# Side-chain recognition between a minibinder and RlpA

The target is the bacterial endolytic peptidoglycan transglycosylase RlpA, represented by this sequence: MVAAGGTAAIAKTEKGRASWYAMTSRTASGERANPNAMTAAHRRLKFGTRVKVTNKRNGRSVVVCINDRGPFVRGRIIDVTRAAAKELGFIRAGSVMVDVDVVGRETDGCA

The starting design is a minibinder of 65 residues: GPNDEDYDYDVDNFSKTLKKPMTKKEKKEFKKFLKKRMKPGPGFNESYARFHYEKFLKAKAARQQ

Modelled complex:
Amino acid sequence: MVAAGGTAAIAKTEKGRASWYAMTSRTASGERANPNAMTAAHRRLKFGTRVKVTNKRNGRSVVVCINDRGPFVRGRIIDVTRAAAKELGFIRAGSVMVDVDVVGRETDGCA
Amino acid sequence: GPNDEDYDYDVDNFSKTLKKPMTKKEKKEFKKFLKKRMKPGPGFNESYARFHYEKFLKAKAARQQ
């Protein structure tokens, strides 16, 4: 009989550095990057995945939707939009240590 | 070593996103190009990496003329 350890798929917090960007070119998902939207780039999470990003320095958090690939800098795990970085409080710093937690996924993308 | 924001561009992973991946020599040249142009802080996601790669290709083509 299988014991229902039904929480075996515990969501794993990803720890690393975040950065931000303000480009308006197309993302890897085909969406136009919008620096005012709550979106982000991640190396592997499926497009449409929603993550909570917590700035470990000040405890602020936001929810962003993955619509791009990257960052392509070792040690960085997520690139957020300018709007998200403003809410997280790291615009001037440019990068910050964060926790990233998956909180949902949508099949309709981020737009 | 450097005392500033540490950039170690993952050009190998970026190259995998291209229809025609870069050669070993191209990766080294692109990494050098990025280090001269990038400042601490800016994100380096696919949209931004492609922007700089296009600039790199233009600069490389002009040099071969």

The site on RlpA consists mostly of loops. It offers nonpolar surface at Tyr21, Met23, Phe72 and Val73, acidic groups at Asp68 and Asp79, and several arginines, including Arg26, Arg43, Arg74 and Arg76. The binder meets it chiefly with helix 1, helix 3 and the loop leading into helix 3.

All structures and effects described here are computed, not measured by experiment. Each variant is made from and compared with the current lead, initially the starting design.

## 1. F14L

Predicted binding by the F14L variant trails that of the current lead. Phe14, in binder helix 1, rests against target Phe72, whereas the leucine variant has no reliably modelled binding mode. Leucine is still hydrophobic, which suggests that the size or flat face of the ring matters.

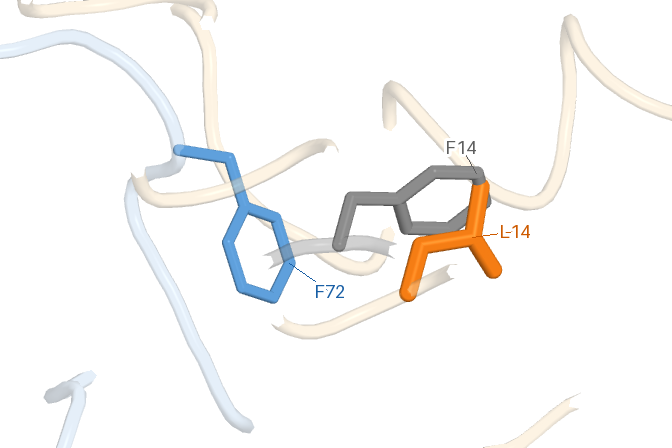
F14L is laid onto the earlier pose, with the old side chain in gray, the new one in orange and target Phe72 in blue. Only one of the repeated predictions is pictured each time, with dashes for its possible hydrogen bonds; some don't hold up in repeat predictions, and the text doesn't count them.

## 2. F14Q

The F14Q variant is predicted to bind less tightly than the current lead. A polar amide replaces the ring that met target Phe72, and the binder's placement becomes uncertain. Since neither leucine nor glutamine stands in for phenylalanine, aromatic pairing probably helps hold the starting arrangement.

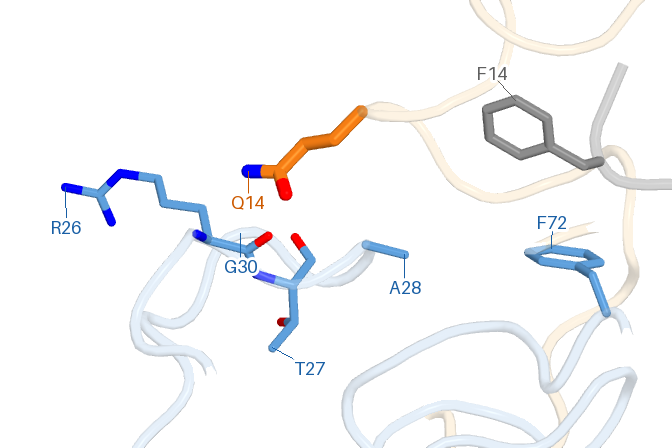
F14Q is overlaid on the earlier pose near target Arg26, Thr27, Ala28 and Phe72.

## 3. E46R

With E46R in place, the modelled binder appears to underperform the current lead. Glu46, in binder helix 3, contacts target Ala28, Arg69 and Phe72 and shares a main-chain hydrogen bond with Arg69. It also lies near target Asp68, so reversing its charge could relieve a repulsion, yet no dependable complex emerges. The longer arginine may fit poorly or be repelled by the site's own arginines.

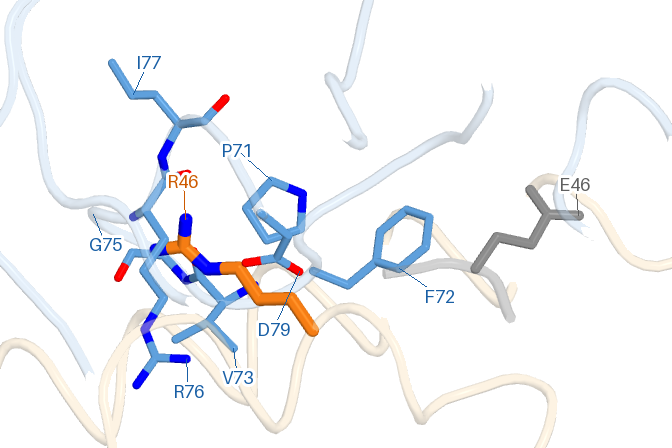
E46R is superimposed on the earlier pose, with target Pro71 through Ile77 and Asp79 drawn.

## 4. P42Y

The P42Y variant is expected to bind about as well as the current lead, and it is not retained. Proline and tyrosine at this binder loop position both hydrogen-bond to target Arg76 through the backbone. Binder Asn45 gains a hydrogen bond to target Asp68, but the added ring finds no contact of its own, which may explain the unchanged outcome.

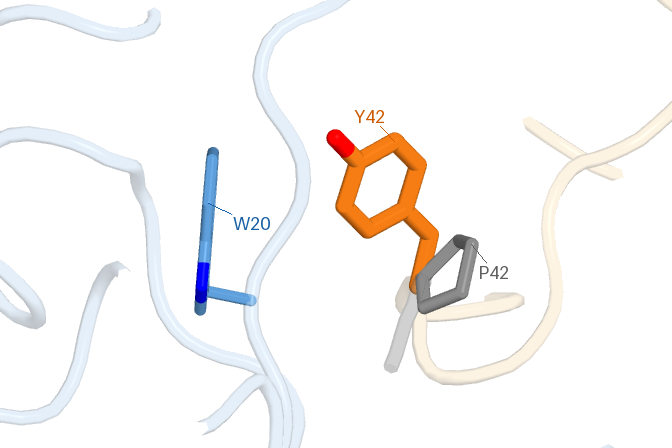
P42Y is shown beside target Trp20.

## 5. D8M

Computed against the current lead, D8M is negative for binding. Asp8, in binder helix 1, engages target Arg74 through a salt bridge, close packing and a hydrogen bond between backbones. Methionine cannot supply the charge pairing, a plausible reason why this variant lacks a well-defined position on the target.

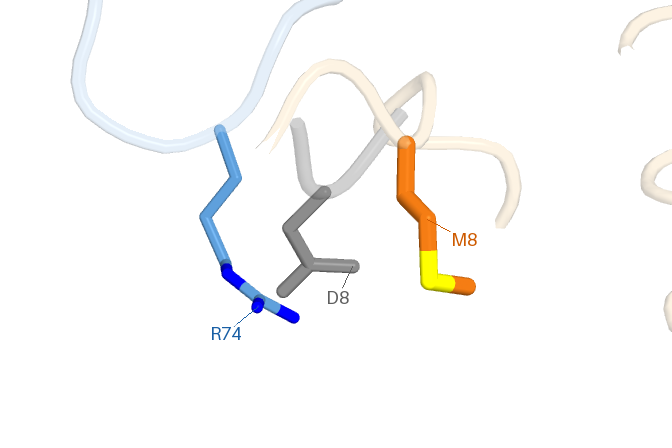
D8M is shown with target Arg74.

## 6. D8P

Modelled binding by the D8P variant falls short of that of the current lead, and its bound geometry is unresolved. Proline removes the charge that paired with target Arg74, lacks a backbone amide hydrogen and can distort a helix. Because methionine also does worse, loss of the carboxylate is the simplest shared explanation.

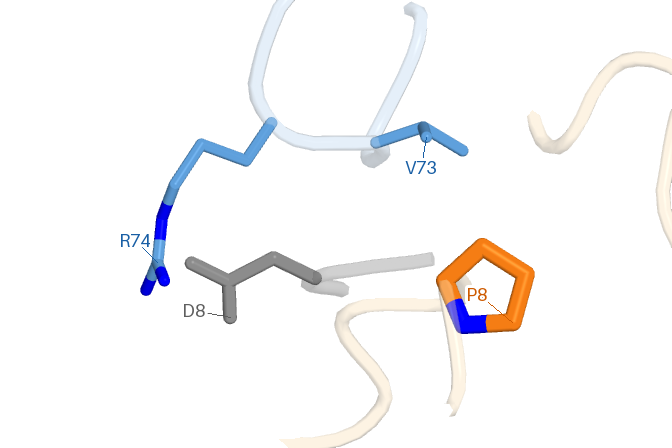
D8P appears next to target Val73 and Arg74.

## 7. S47A

The S47A variant is computed to hold the target less tightly than the current lead. Ser47, in binder helix 3, hydrogen-bonds to target Asp68. Alanine removes only the hydroxyl, yet the binder can no longer be placed with confidence. This points to a real contribution from a small donor facing the carboxylate.

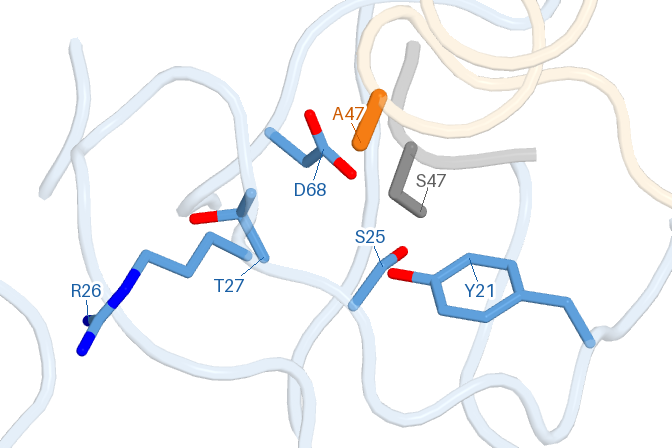
S47A is shown among target Tyr21, Ser25, Thr27 and Asp68.

## 8. F44A

With F44A in place, the binder is predicted to underperform the current lead. Phe44, in the binder loop, lies against target Phe72 and Val73, while its backbone hydrogen-bonds to Phe72 and Asp79. Alanine could in principle keep those bonds, but it yields no convincing complex. A bulky nonpolar side chain may be needed to seat the loop.

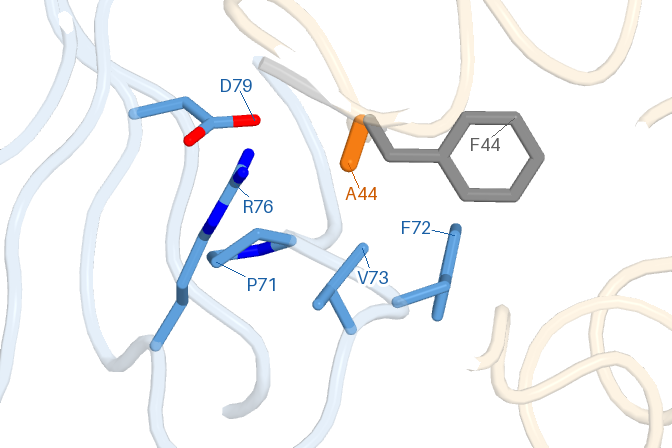
F44A is shown with target Phe72, Val73, Arg76 and Asp79.

## 9. D12W

The D12W variant probably binds worse than the current lead, according to the prediction. Asp12, in binder helix 1, forms another salt bridge with target Arg74. Tryptophan is neutral and much larger, and it leaves the binding mode in doubt. Either the lost charge or the added bulk could be responsible.

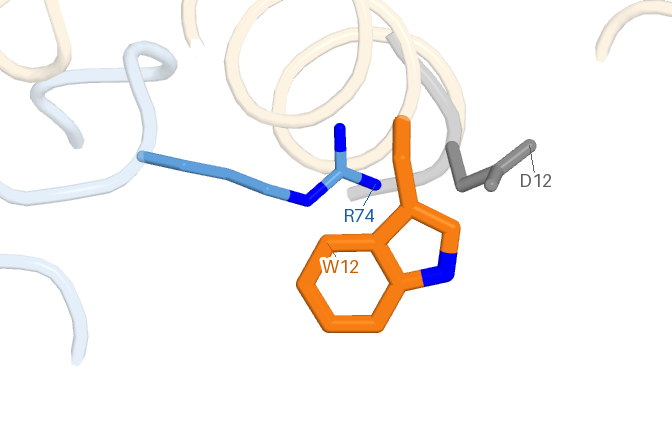
D12W is laid onto the earlier pose beside target Arg74.

## 10. D10A

Computed against the current lead, D10A is positive for binding, and the variant becomes the new lead. Asp10, in binder helix 1, forms salt bridges with target Arg43 and Arg74, touches Phe72 and Arg74, and shares a backbone hydrogen bond with Phe72. Alanine keeps only the packing against Phe72.

Contacts shift along the helix. Binder Asp6 now meets target Val73, and binder Tyr9 meets target Phe72. Binder Tyr7 leaves target Arg76, while binder Asp8 loses its packing and backbone bond to target Arg74. A small, helix-favoring methyl group may let the helix settle onto the nonpolar patch without the cost of stripping water from a carboxylate.

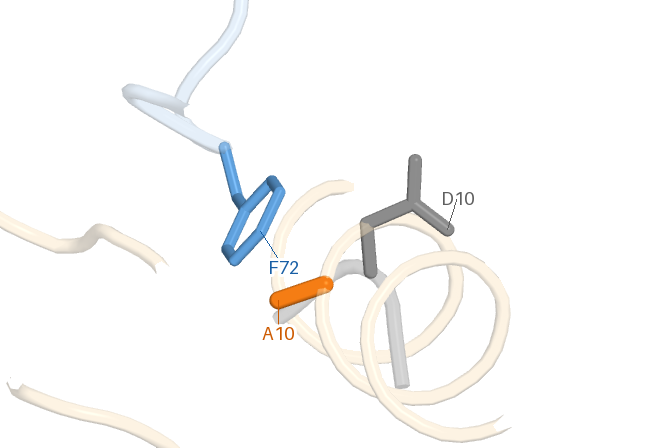
D10A is shown at target Phe72, with the old binder laid onto the new pose.

## 11. R50K

Predicted binding by the R50K variant falls far behind that of the current lead, which now carries D10A. In that lead, Arg50 of binder helix 3 hydrogen-bonds to the backbone of target Arg26. Lysine preserves the charge but gives no trustworthy bound structure, so the reach and multiple donors of arginine seem to be what count.

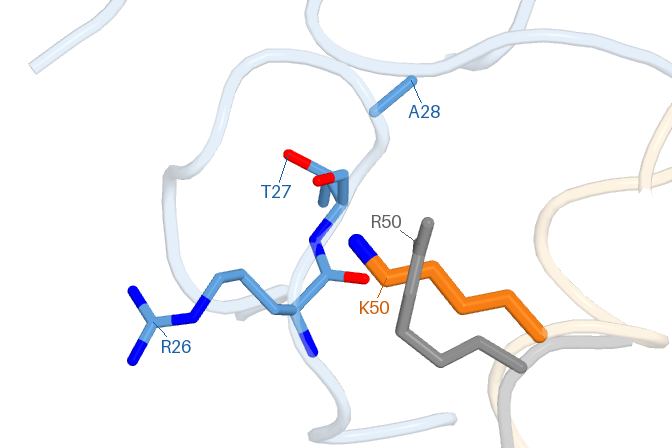
R50K is overlaid on the earlier pose beside target Arg26, Thr27 and Ala28.

## 12. N45R

The N45R variant is predicted to bind far less tightly than the current lead. Asn45, in the binder loop, nestles among target Tyr21, Ala41 and Asp79 and hydrogen-bonds to Asp79. Arginine would complement that acid in charge, but the variant finds no clear seat. The space probably suits a short amide and cannot accommodate so long a side chain.

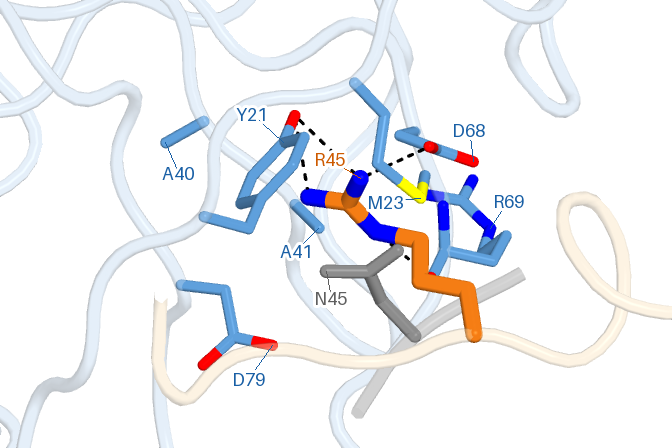
N45R is shown among target Tyr21, Ala41, Asp68 and Asp79.

## 13. S47Y

With S47Y in place, the modelled binder appears to underperform the current lead by a wide margin. Binder Ser47 here bonds to target Asp68 through its side chain and to target Ser25 through its backbone. With tyrosine, no reliable arrangement is found, perhaps because its hydroxyl sits beyond a bulky ring. Together with S47A, this suggests a need for both small size and a hydrogen-bond donor.

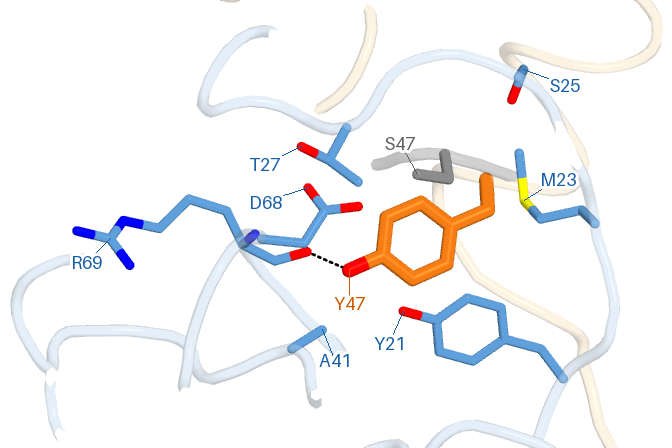
S47Y is shown with target Tyr21, Met23, Ser25 and Asp68.

## 14. P42Q

The P42Q variant is expected to bind far better than the current lead, and the substitution is carried forward with D10A. Glutamine keeps the backbone hydrogen bond to target Arg76, and binder Phe44 regains the packing against target Phe72 that it has in the starting design.

The glutamine side chain adds no contact itself, so the contacts do not fully explain the size of the gain. The loop may settle better, although removing proline is not always enough: tyrosine brings no benefit in the design without D10A.

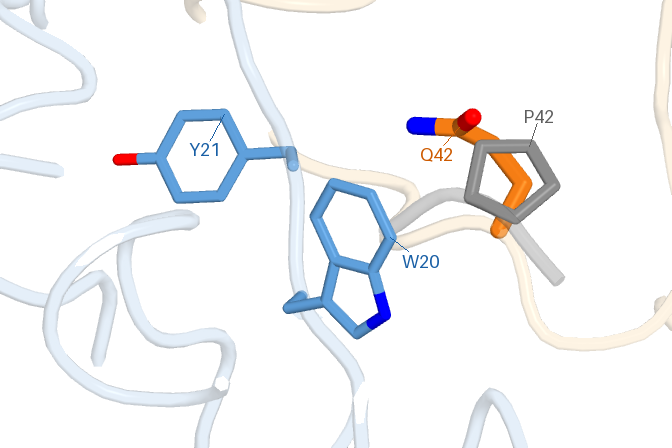
P42Q appears beside target Trp20 and Tyr21.

## 15. Y48V

Computed against the current lead, Y48V is favorable for binding, and it joins D10A and P42Q. Tyr48, in binder helix 3, contacts only target Met23, whereas valine touches both Met23 and Tyr21. The compact, branched side chain apparently fits this nonpolar surface more closely than the larger ring does.

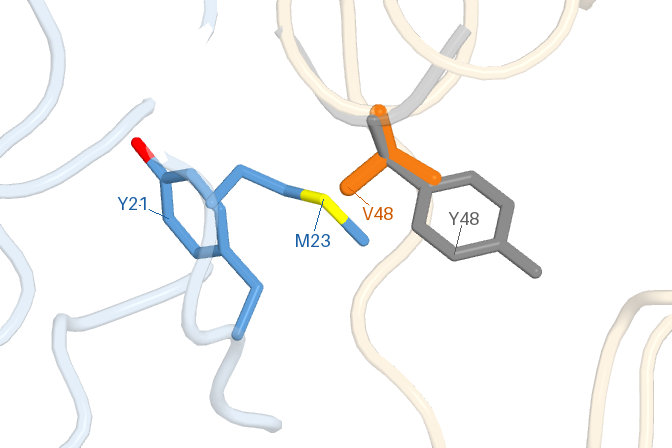
Y48V is shown with target Tyr21 and Met23.

## 16. F44L

Predicted binding by the F44L variant resembles that of the current lead, so the binder keeps Phe44. Leucine preserves the backbone bonds to target Phe72 and Asp79 and the contact with Val73. It gives up packing against Phe72, and binder Glu5 loses a salt bridge to target Arg74. Set beside F44A, this suggests that nonpolar bulk matters more here than aromaticity, although the two substitutions are made in different leads.

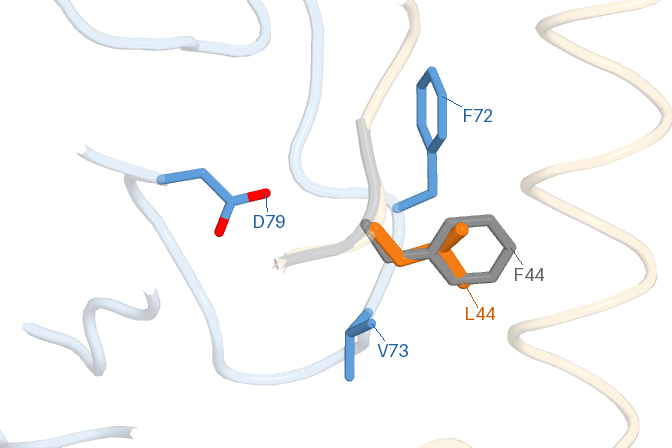
F44L is shown with target Phe72, Val73 and Asp79.

## The resulting design and the preferences of the site

The best design overall combines D10A, P42Q and Y48V and is predicted to bind far better than the starting design, with a confidently modelled interface: GPNDEDYDYAVDNFSKTLKKPMTKKEKKEFKKFLKKRMKPGQGFNESVARFHYEKFLKAKAARQQ

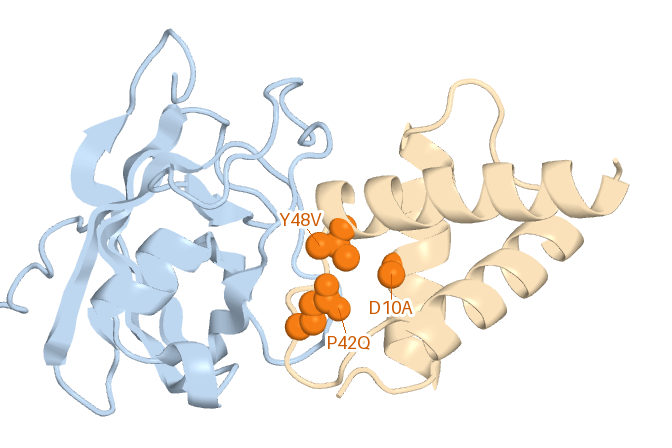
The final complex has the target in pale blue and the binder in pale orange, with side chains that differ from the start as orange spheres.

The predictions favor an interface carried largely by the binder's loop and helix 3, whose backbone hydrogen-bonds to target Trp20, Ser25, Arg69, Phe72, Arg76 and Asp79. In the loop, they favor glutamine at 42, a large hydrophobe at 44 against target Val73, and a short amide at 45 facing target Asp79. In helix 3, they favor glutamate over arginine at 46, serine at 47 for target Asp68, a compact hydrophobe at 48 for target Tyr21 and Met23, and arginine at 50 for the backbone of target Arg26.

Binder helix 1 does best with alanine at 10, which joins its neighbors Tyr9 and Asn13 around target Phe72. The starting arrangement also favors acids at binder positions 8 and 12 and an aromatic ring at 14. All three are retained, though they make no direct contact in the final model.

The predictions argue against long or bulky side chains at binder positions 45 and 47, against trimming 44 or 47 to alanine, and against lysine at 50. On this target, they tend to favor close fit and well-placed hydrogen bonds over complementary charge alone.